# A nanobody against a DUF4258 domain-containing protein

Target, a DUF4258 domain-containing protein from Gemmataceae: MAQFLWIDWNQAKLAMHHLSTDEVEFAWEHRRDVAEWDEPEPGVESYGRVPNGRWVKIIWRHNGLGDEDLVFVITAYHVPVPPGRINH

Starting nanobody, numbered sequentially like the target rather than by an antibody scheme: QVQLQESGGGLVQAGGSLRLSCAASGSDISDNLVGWYRQAPGKEREFVAAIYSADNTFYADSVKGRFTISRDNAKNTVYLQMNSLKPEDTAVYYCAVADNENYRFTYWGQGTQVTVSS

Structure prediction before any mutation:
């Protein structure tokens, strides 16, 4: 089970987008990763559904030592459809 | 810029307790996210606990209820109280401080050995 690093900074970002940490964790656990980069800072772009079925985009990274580390969500927000069209 | 020195490790019997200290110098870490990681022989370094504020702490599932992270800003020091120690807690414990810009753990101490005998 992933451990999420929720601090004032990223919780405020989620609140601006009307998302709870529980919704984002749920979407993250059922995510599809579509992009990854190292610059200017490491990040992963992922898409998942919150429990009510709406799609969210999640920008996140591992927070330090890679695979066995905390998950730091940089931002998340609702999107109409993720890229790469979902099969029916 | 920041230098971290862990202390408080040692040999302890299962069920025992230890308190680790991470003393920072060269920079004030009162507003930093600070964490503890550990690495057992032949294993990857793994997350143990982190503190952002007194009400904002994080624990790996394997240590919840047994370990407590705290900080004393007057001493520029973070503590890890380890109770009910088990042989599987045997590892080198590392203190880490995150950059306030990106919250990645980038400053690391040299580590302190904790050995829990059965």
């Amino acid at each position: 089970m992933a451990q999420f690093l929720w601090i004032d900074w990223n919780q405020a970002k989620l609140a601006m987008h009307h998302l709870s940490t529980d919704e984002v964790e749920f979407a993250w656990e059922h995510r599809r990763d579509v992009a990854e980069w190292d610059e200017p800072e490491p990040g992963v772009e992922s898409y998942g559904r919150v429990p009510n079925g709406r799609w969210v985009k999640i920008i996140w990274r591992h927070n330090g030592l890679g695979d066995e580390d905390l998950v730091f969500v940089i931002t998340a927000y609702h999107v109409p459809v993720p890229p790469g069209r979902i099969n029916h | 810029q920041v230098q971290l020195q862990e202390s408080g490790g040692g040999l302890v019997q299962a069920g025992g307790s230890l308190r680790l200290s991470c003393a920072a110098s060269g920079s004030d870490i009162s507003d930093n996210l600070v964490g503890w990681y550990r690495q057992a022989p032949g294993k990857e370094r793994e997350f143990v606990a982190a503190i952002y504020s007194a009400d904002n702490t994080f624990y790996a599932d394997s240590v919840k209820g047994r370990f407590t992270i705290s900080r004393d800003n007057a001493k520029n020091t973070v503590y890890l109280q380890m109770n009910s120690l088990k042989p599987e807690d045997t590892a080198v414990y590392y203190c880490a401080v995150a950059d306030n810009e990106n919250y990645r753990f980038t400053y690391w101490g040299q580590g302190t050995q904790v050995t829990v005998s059965s």

Every structure and outcome here comes from computation, and none from experiment.

## 1. F58Y, Y103R and F105N

In the starting design, the first lead, F58 of CDR2 rests on target L5 and W6. In CDR3, Y103 lies against target I7, W9 and F72 and hydrogen-bonds through its backbone to target N63, while F105 grazes target N63 and L70. If these mutations go ahead, the current lead is predicted to remain by far the better binder. No reliable pose emerges. Arginine's charge may suit the nonpolar patch under Y103 poorly.

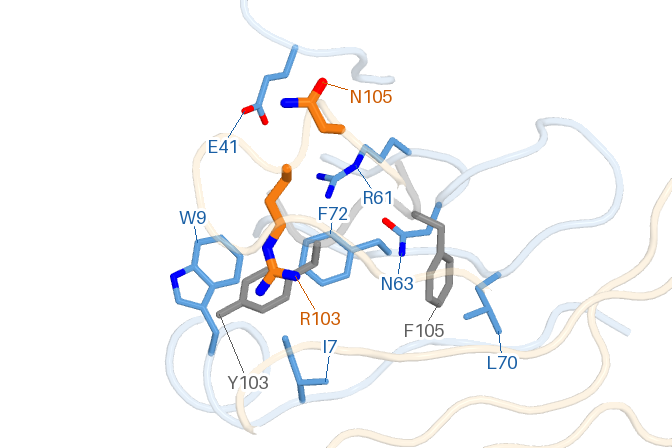
Y103R and F105N overlaid on the lead's pose near target I7, W9, N63 and F72, with old side chains gray, new ones orange and target residues blue. Only one of the repeated predictions is pictured each time, with dashes for its possible hydrogen bonds; some don't hold up in repeat predictions, and the text doesn't count them.

## 2. F58R, Y59H and Y103D

F58 and Y103 change again, along with Y59 of CDR2, whose backbone hydrogen-bonds to target Q3. Introduced into the current lead, the mutations produce a large predicted loss in binding. The placement is uncertain, but charges replacing two rings on hydrophobic surfaces are a plausible cause.

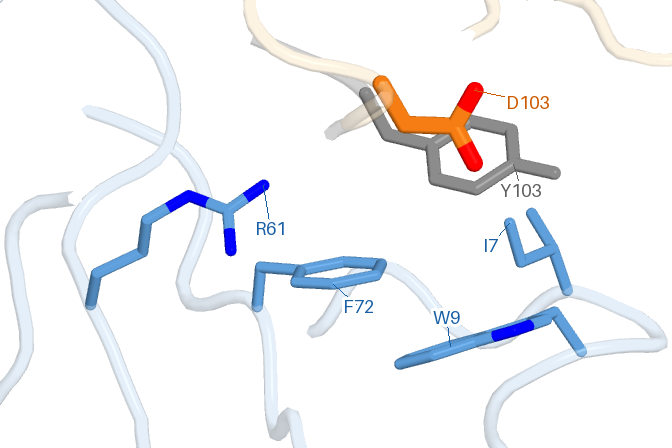
Y103D overlaid on the lead's pose near target I7, W9, R61 and F72.

## 3. L33T and N102H

L33 of CDR1 touches target L5. N102 of CDR3 contacts and hydrogen-bonds to target E41, and its backbone bonds to target R61. The computed verdict is a probable loss in affinity, with no dependable pose. Threonine may cover target L5 less well, or histidine may fit awkwardly beside target E41.

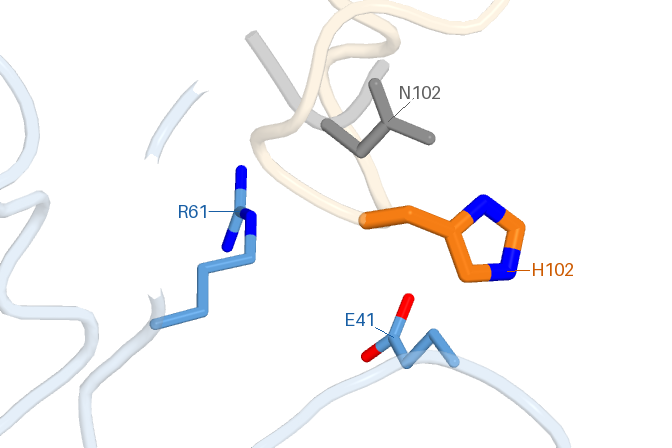
N102H beside target E41 and R61.

## 4. N102T and F105L

N102 meets target E41 and R61, whereas F105 only brushes target N63 and L70. If this pair goes ahead, the current lead is predicted to be roughly matched, so it stays. T102 loses the hydrogen bond to target E41 but keeps the packing and the backbone bond to target R61. L105 skims target N63, G64 and L65. The lost bond therefore appears dispensable.

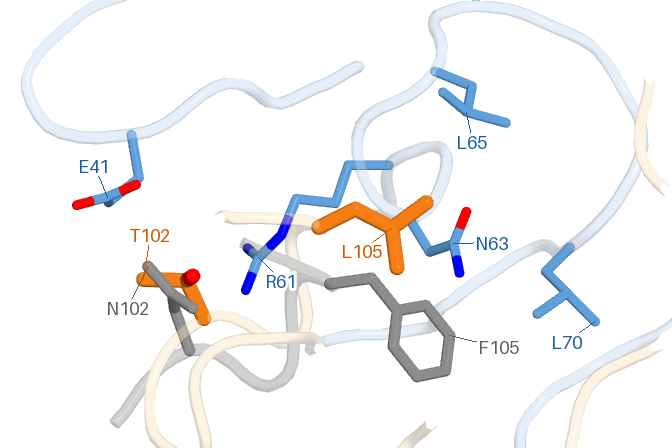
N102T and F105L near target E41, R61, N63, L65 and L70.

## 5. L33F and R104K

L33 sits on target L5, and R104 of CDR3 lies against target P42 and R61, close to the latter's positive charge. In the current lead, these mutations produce a steep loss in predicted binding, and the pose is unresolved. Phenylalanine may crowd its site, while lysine keeps the charge but lacks arginine's flat stacking group.

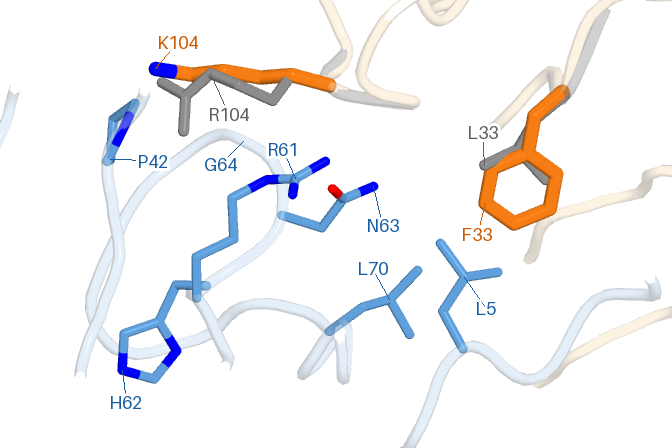
R104K and L33F overlaid on the lead's pose near target L5, P42 and R61.

## 6. L33P and Y59A

L33 supplies a side-chain contact with target L5, and Y59 a backbone bond to target Q3. The prediction points to much weaker affinity, without a credible pose. Proline may distort the end of CDR1. Alanine could still make the backbone bond, so that contact alone does not explain the loss.

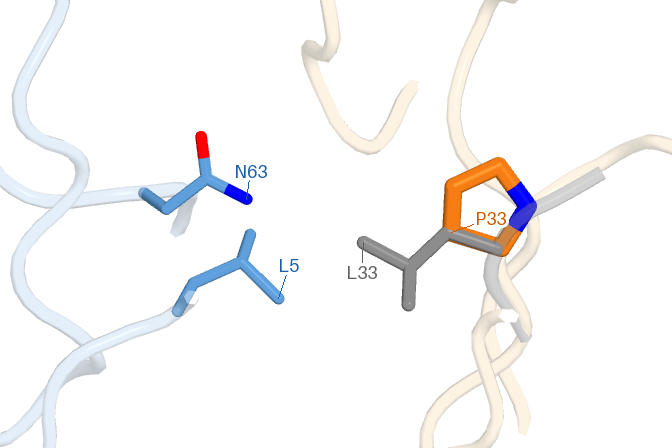
L33P overlaid on the lead's pose near target L5 and N63.

## 7. N56E and F105E

N56 of CDR2 hydrogen-bonds to the backbone of target W6, and F105 lies at the edge of target N63 and L70. With both replaced, the current lead is expected to be much the stronger binder. The variant finds no clear placement. Glutamate's side chain cannot donate a hydrogen bond as asparagine's can, and its charge may be costly to bury at either site.

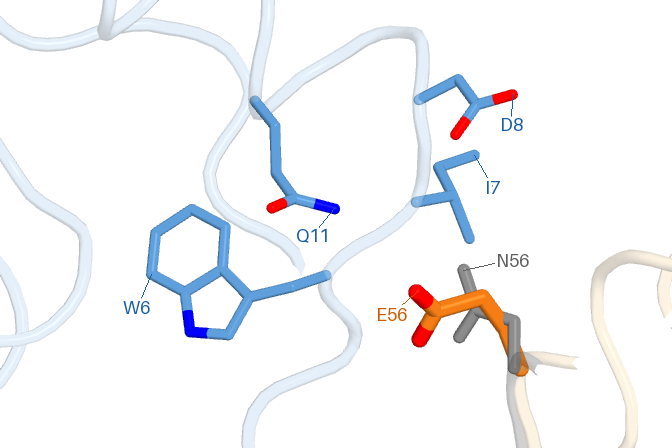
N56E overlaid on the lead's pose near target W6, I7, D8 and Q11.

## 8. L33F, Y103R and F105L

L33 covers target L5, Y103 covers target I7, W9 and F72, and F105 makes only glancing contact. Introduced together, the mutations sharply reduce predicted binding and leave no trustworthy pose. F105L was tolerated in variant 4, so suspicion falls on the other two.

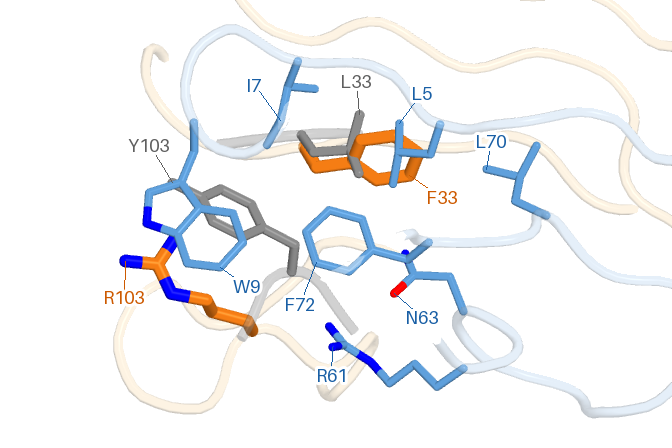
Y103R and L33F overlaid on the lead's pose near target L5, I7, W9 and F72.

## 9. Y52G, Y59W and F105L

Y52 of CDR2 leans on target I7, Y59 bonds to target Q3, and F105 is peripheral. The modelled result is a probable drop in affinity, with the pose in doubt. Glycine leaves no side chain to meet target I7 and may loosen the loop, though the bulkier W59 could also contribute.

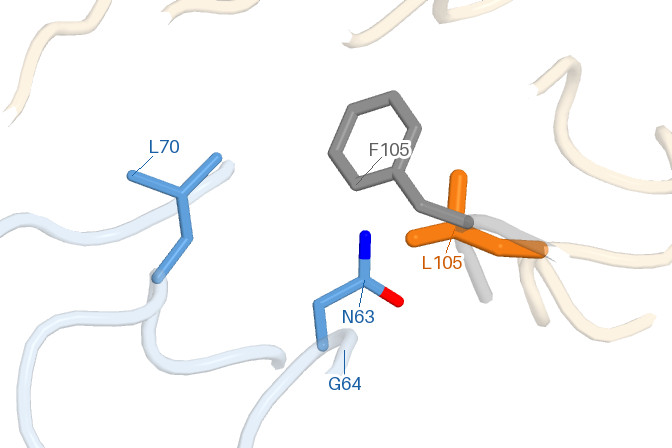
F105L near target N63, G64 and L70.

## 10. F58I and Y103S

The F58 ring lies on target L5 and W6, and the Y103 ring on target I7, W9 and F72. If both are exchanged, the current lead is predicted to stay the better binder. No firm pose results, but serine is probably too small to cover the patch that tyrosine spans.

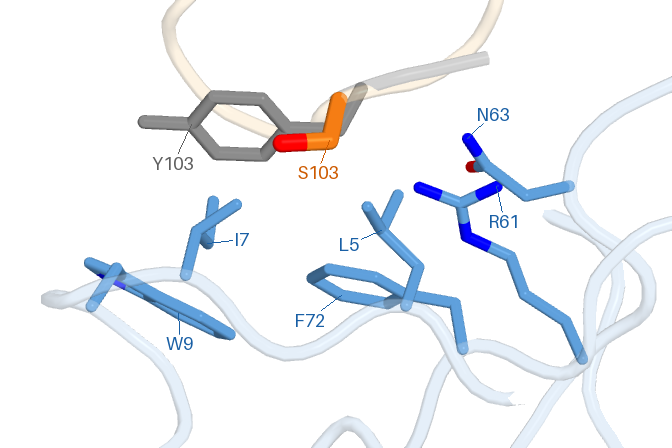
Y103S near target L5, I7, W9 and F72.

## 11. Y52F and Y103T

Binder Y52 and Y103 both touch target I7, and Y103 also reaches target W9 and F72. Placed in the current lead, the pair produces a large computed loss in binding and no settled pose. Y52F removes only a hydroxyl, so losing the ring at 103 seems the likelier cause.

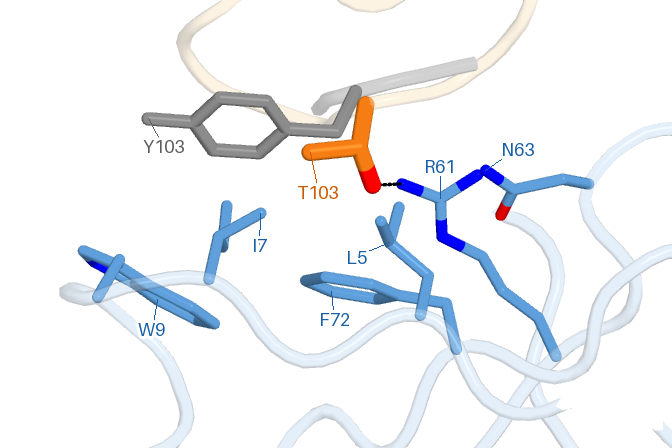
Y103T near target L5, I7, W9 and F72.

## 12. F58L and Y103D

The rings on target L5 and W6 (F58) and on target I7, W9 and F72 (Y103) are again replaced. Predicted affinity falls a long way, and the placement is unreliable. Position 58 stays nonpolar, unlike in variant 2, which suggests that the shared aspartate is a liability.

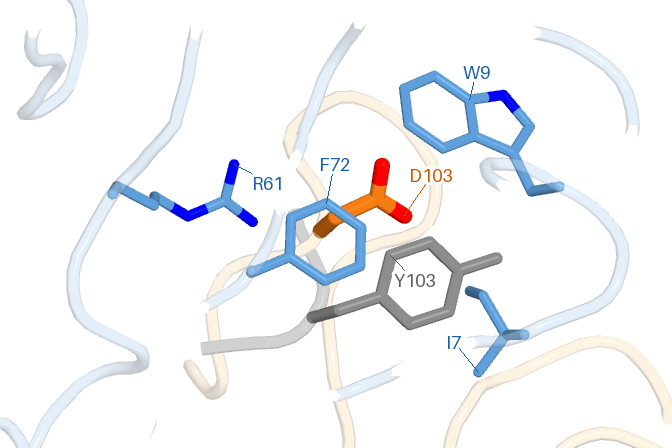
Y103D near target I7, W9, R61 and F72.

## 13. Y59T, N102V and Y103D

Y59, N102 and Y103 make backbone hydrogen bonds to target Q3, R61 and N63, respectively. If these mutations go ahead, the current lead is expected to bind far better than the variant, which has no convincing pose. All three new residues could in principle keep those bonds, pointing instead to side-chain effects such as the lost Y103 packing.

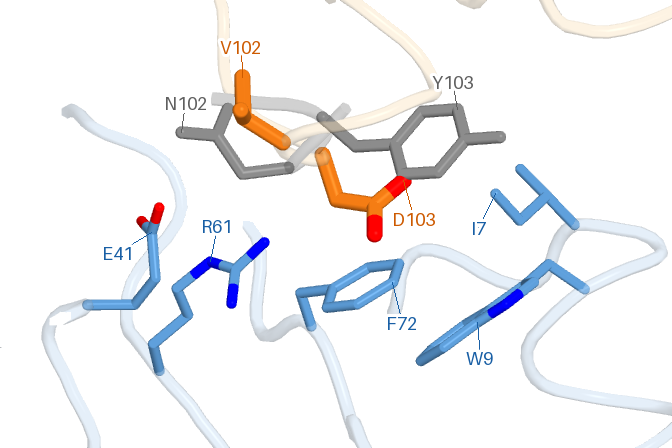
Y103D and N102V near target I7, W9, E41, R61 and F72.

## 14. F58L, N102V and Y103R

F58 contacts target L5 and W6, N102 contacts target E41, and Y103 fills the patch at target I7, W9 and F72. Introduced into the current lead, the set causes a heavy predicted loss in binding, again without a secure pose. Position 103 has now fared badly with either charge, suggesting that it needs a broad, uncharged surface.

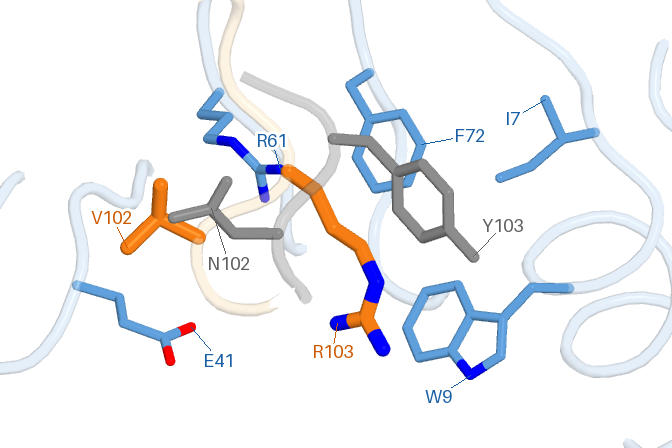
Y103R and N102V near target I7, W9, E41, R61 and F72.

## 15. N100E and N102T

N100 of CDR3 has no persistent target contact, while N102 engages target E41 and R61. The computed verdict is a probable gain in affinity, and this variant becomes the current lead.

T102 keeps the packing on target E41 and the backbone bond to target R61, but drops the hydrogen bond to E41. Binder L33 now reaches target N63, binder Y52 and Y103 reach target L5, and binder R104 is no longer close to the charge of target R61. E100 makes no lasting contact either. Since N102T gave no gain alongside F105L, E100 may help indirectly by shaping the loop, but neither mutation is isolated.

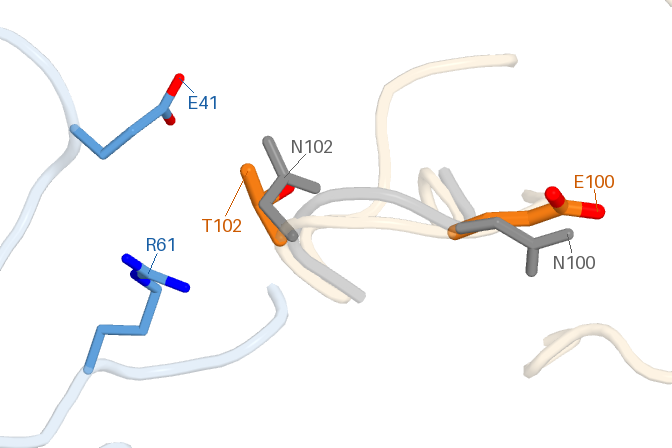
N102T and N100E with target E41 and R61.

## 16. A50N, F58L and F105L

In the lead carrying E100 and T102, A50 of CDR2 grazes target L70, and F58 lies across target Q3, F4, L5 and L70. F105 now packs against target N63 and G64, sharing a backbone hydrogen bond with N63. If these mutations go ahead, the current lead is predicted to remain far superior. The variant's pose is uncertain. Asparagine may be unwelcome beside target L70, and F105 may matter more than it did before.

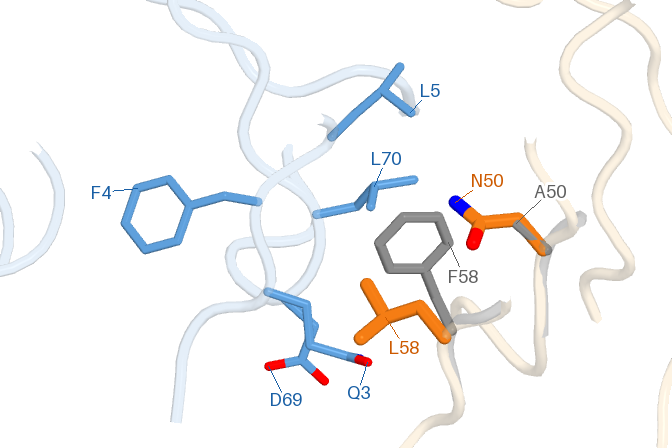
F58L and A50N overlaid on the lead's pose near target Q3, F4, L5 and L70.

## 17. A54R and R104K

A54 of CDR2 has no regular target contact. R104 now forms a salt bridge with target E41 while resting on target P42 and R61. In the current lead, the pair produces a large loss in predicted binding, with no reliable pose. As in variant 5, lysine may fail to reproduce arginine's geometry, although R54 could share the blame.

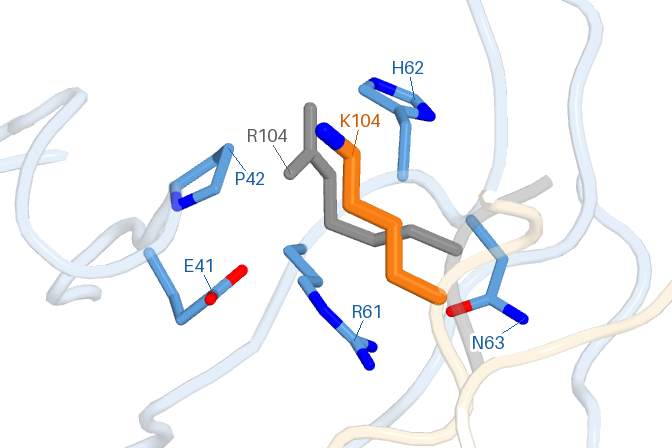
R104K near target E41, P42 and R61.

## 18. Y52D, N56V and F58N

Within CDR2, Y52 touches target L5 and I7, N56 hydrogen-bonds to the backbone of target W6, and F58 covers target Q3, F4, L5 and L70. The prediction is a probable gain in affinity, making this variant the current lead.

D52 still contacts target I7 and adds a hydrogen bond to the backbone of target D8, a residue that binder V56 and A54 now pack against. N58 stays on target L5 and takes over the bond to the W6 backbone. Binder L33 shifts from target L5 and N63 to I7, and binder Y103 trades target L5 for W9. Short polar side chains probably suit this stretch because its backbone offers hydrogen-bond partners. The mutations appear to cooperate, and none can be credited alone.

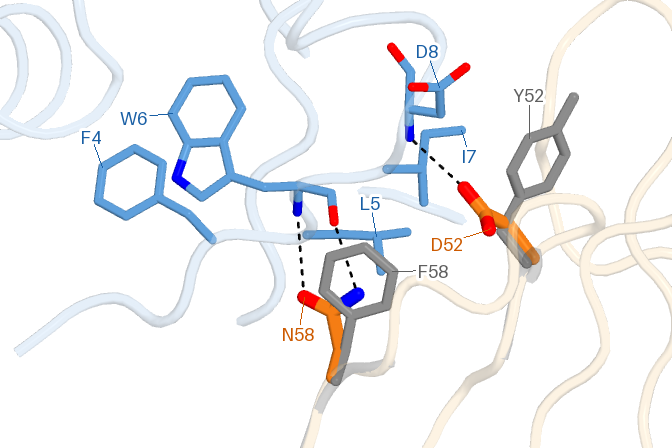
F58N and Y52D near target L5, W6, I7 and D8, with the previous binder overlaid on the new pose.

## What the target wants from a binder

The best design overall is variant 18, carrying Y52D, N56V, F58N, N100E and N102T: QVQLQESGGGLVQAGGSLRLSCAASGSDISDNLVGWYRQAPGKEREFVAAIDSADVTNYADSVKGRFTISRDNAKNTVYLQMNSLKPEDTAVYYCAVADEETYRFTYWGQGTQVTVSS

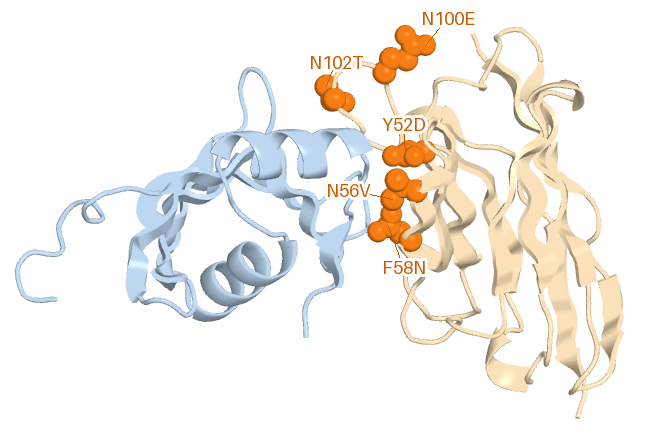
The final complex, with the target pale blue, the binder pale orange and side chains that differ from the start as orange spheres.

Its predicted binding is far better than the starting design's, though the modelled interface is only moderately certain.

In CDR3, the predictions favor tyrosine at 103 over target I7, W9 and F72, and arginine at 104 against target E41, P42 and R61. Threonine suffices at 102, where the backbone bonds to target R61, and accompanies the non-contacting E100.

In CDR2, they favor D52, V56 and N58 as a set, combining hydrogen bonds to the backbone of target W6 and D8 with compact packing. Binder L33 on target I7, framework F47 on target Q3 and L70, and the Y59 backbone bond to target Q3 complete the interface.

They disfavor charged or small polar residues at binder position 103, lysine at 104, and the replacements tried at 33 and 59. Each of those came with other mutations, so these cautions rest on recurring patterns rather than isolated effects.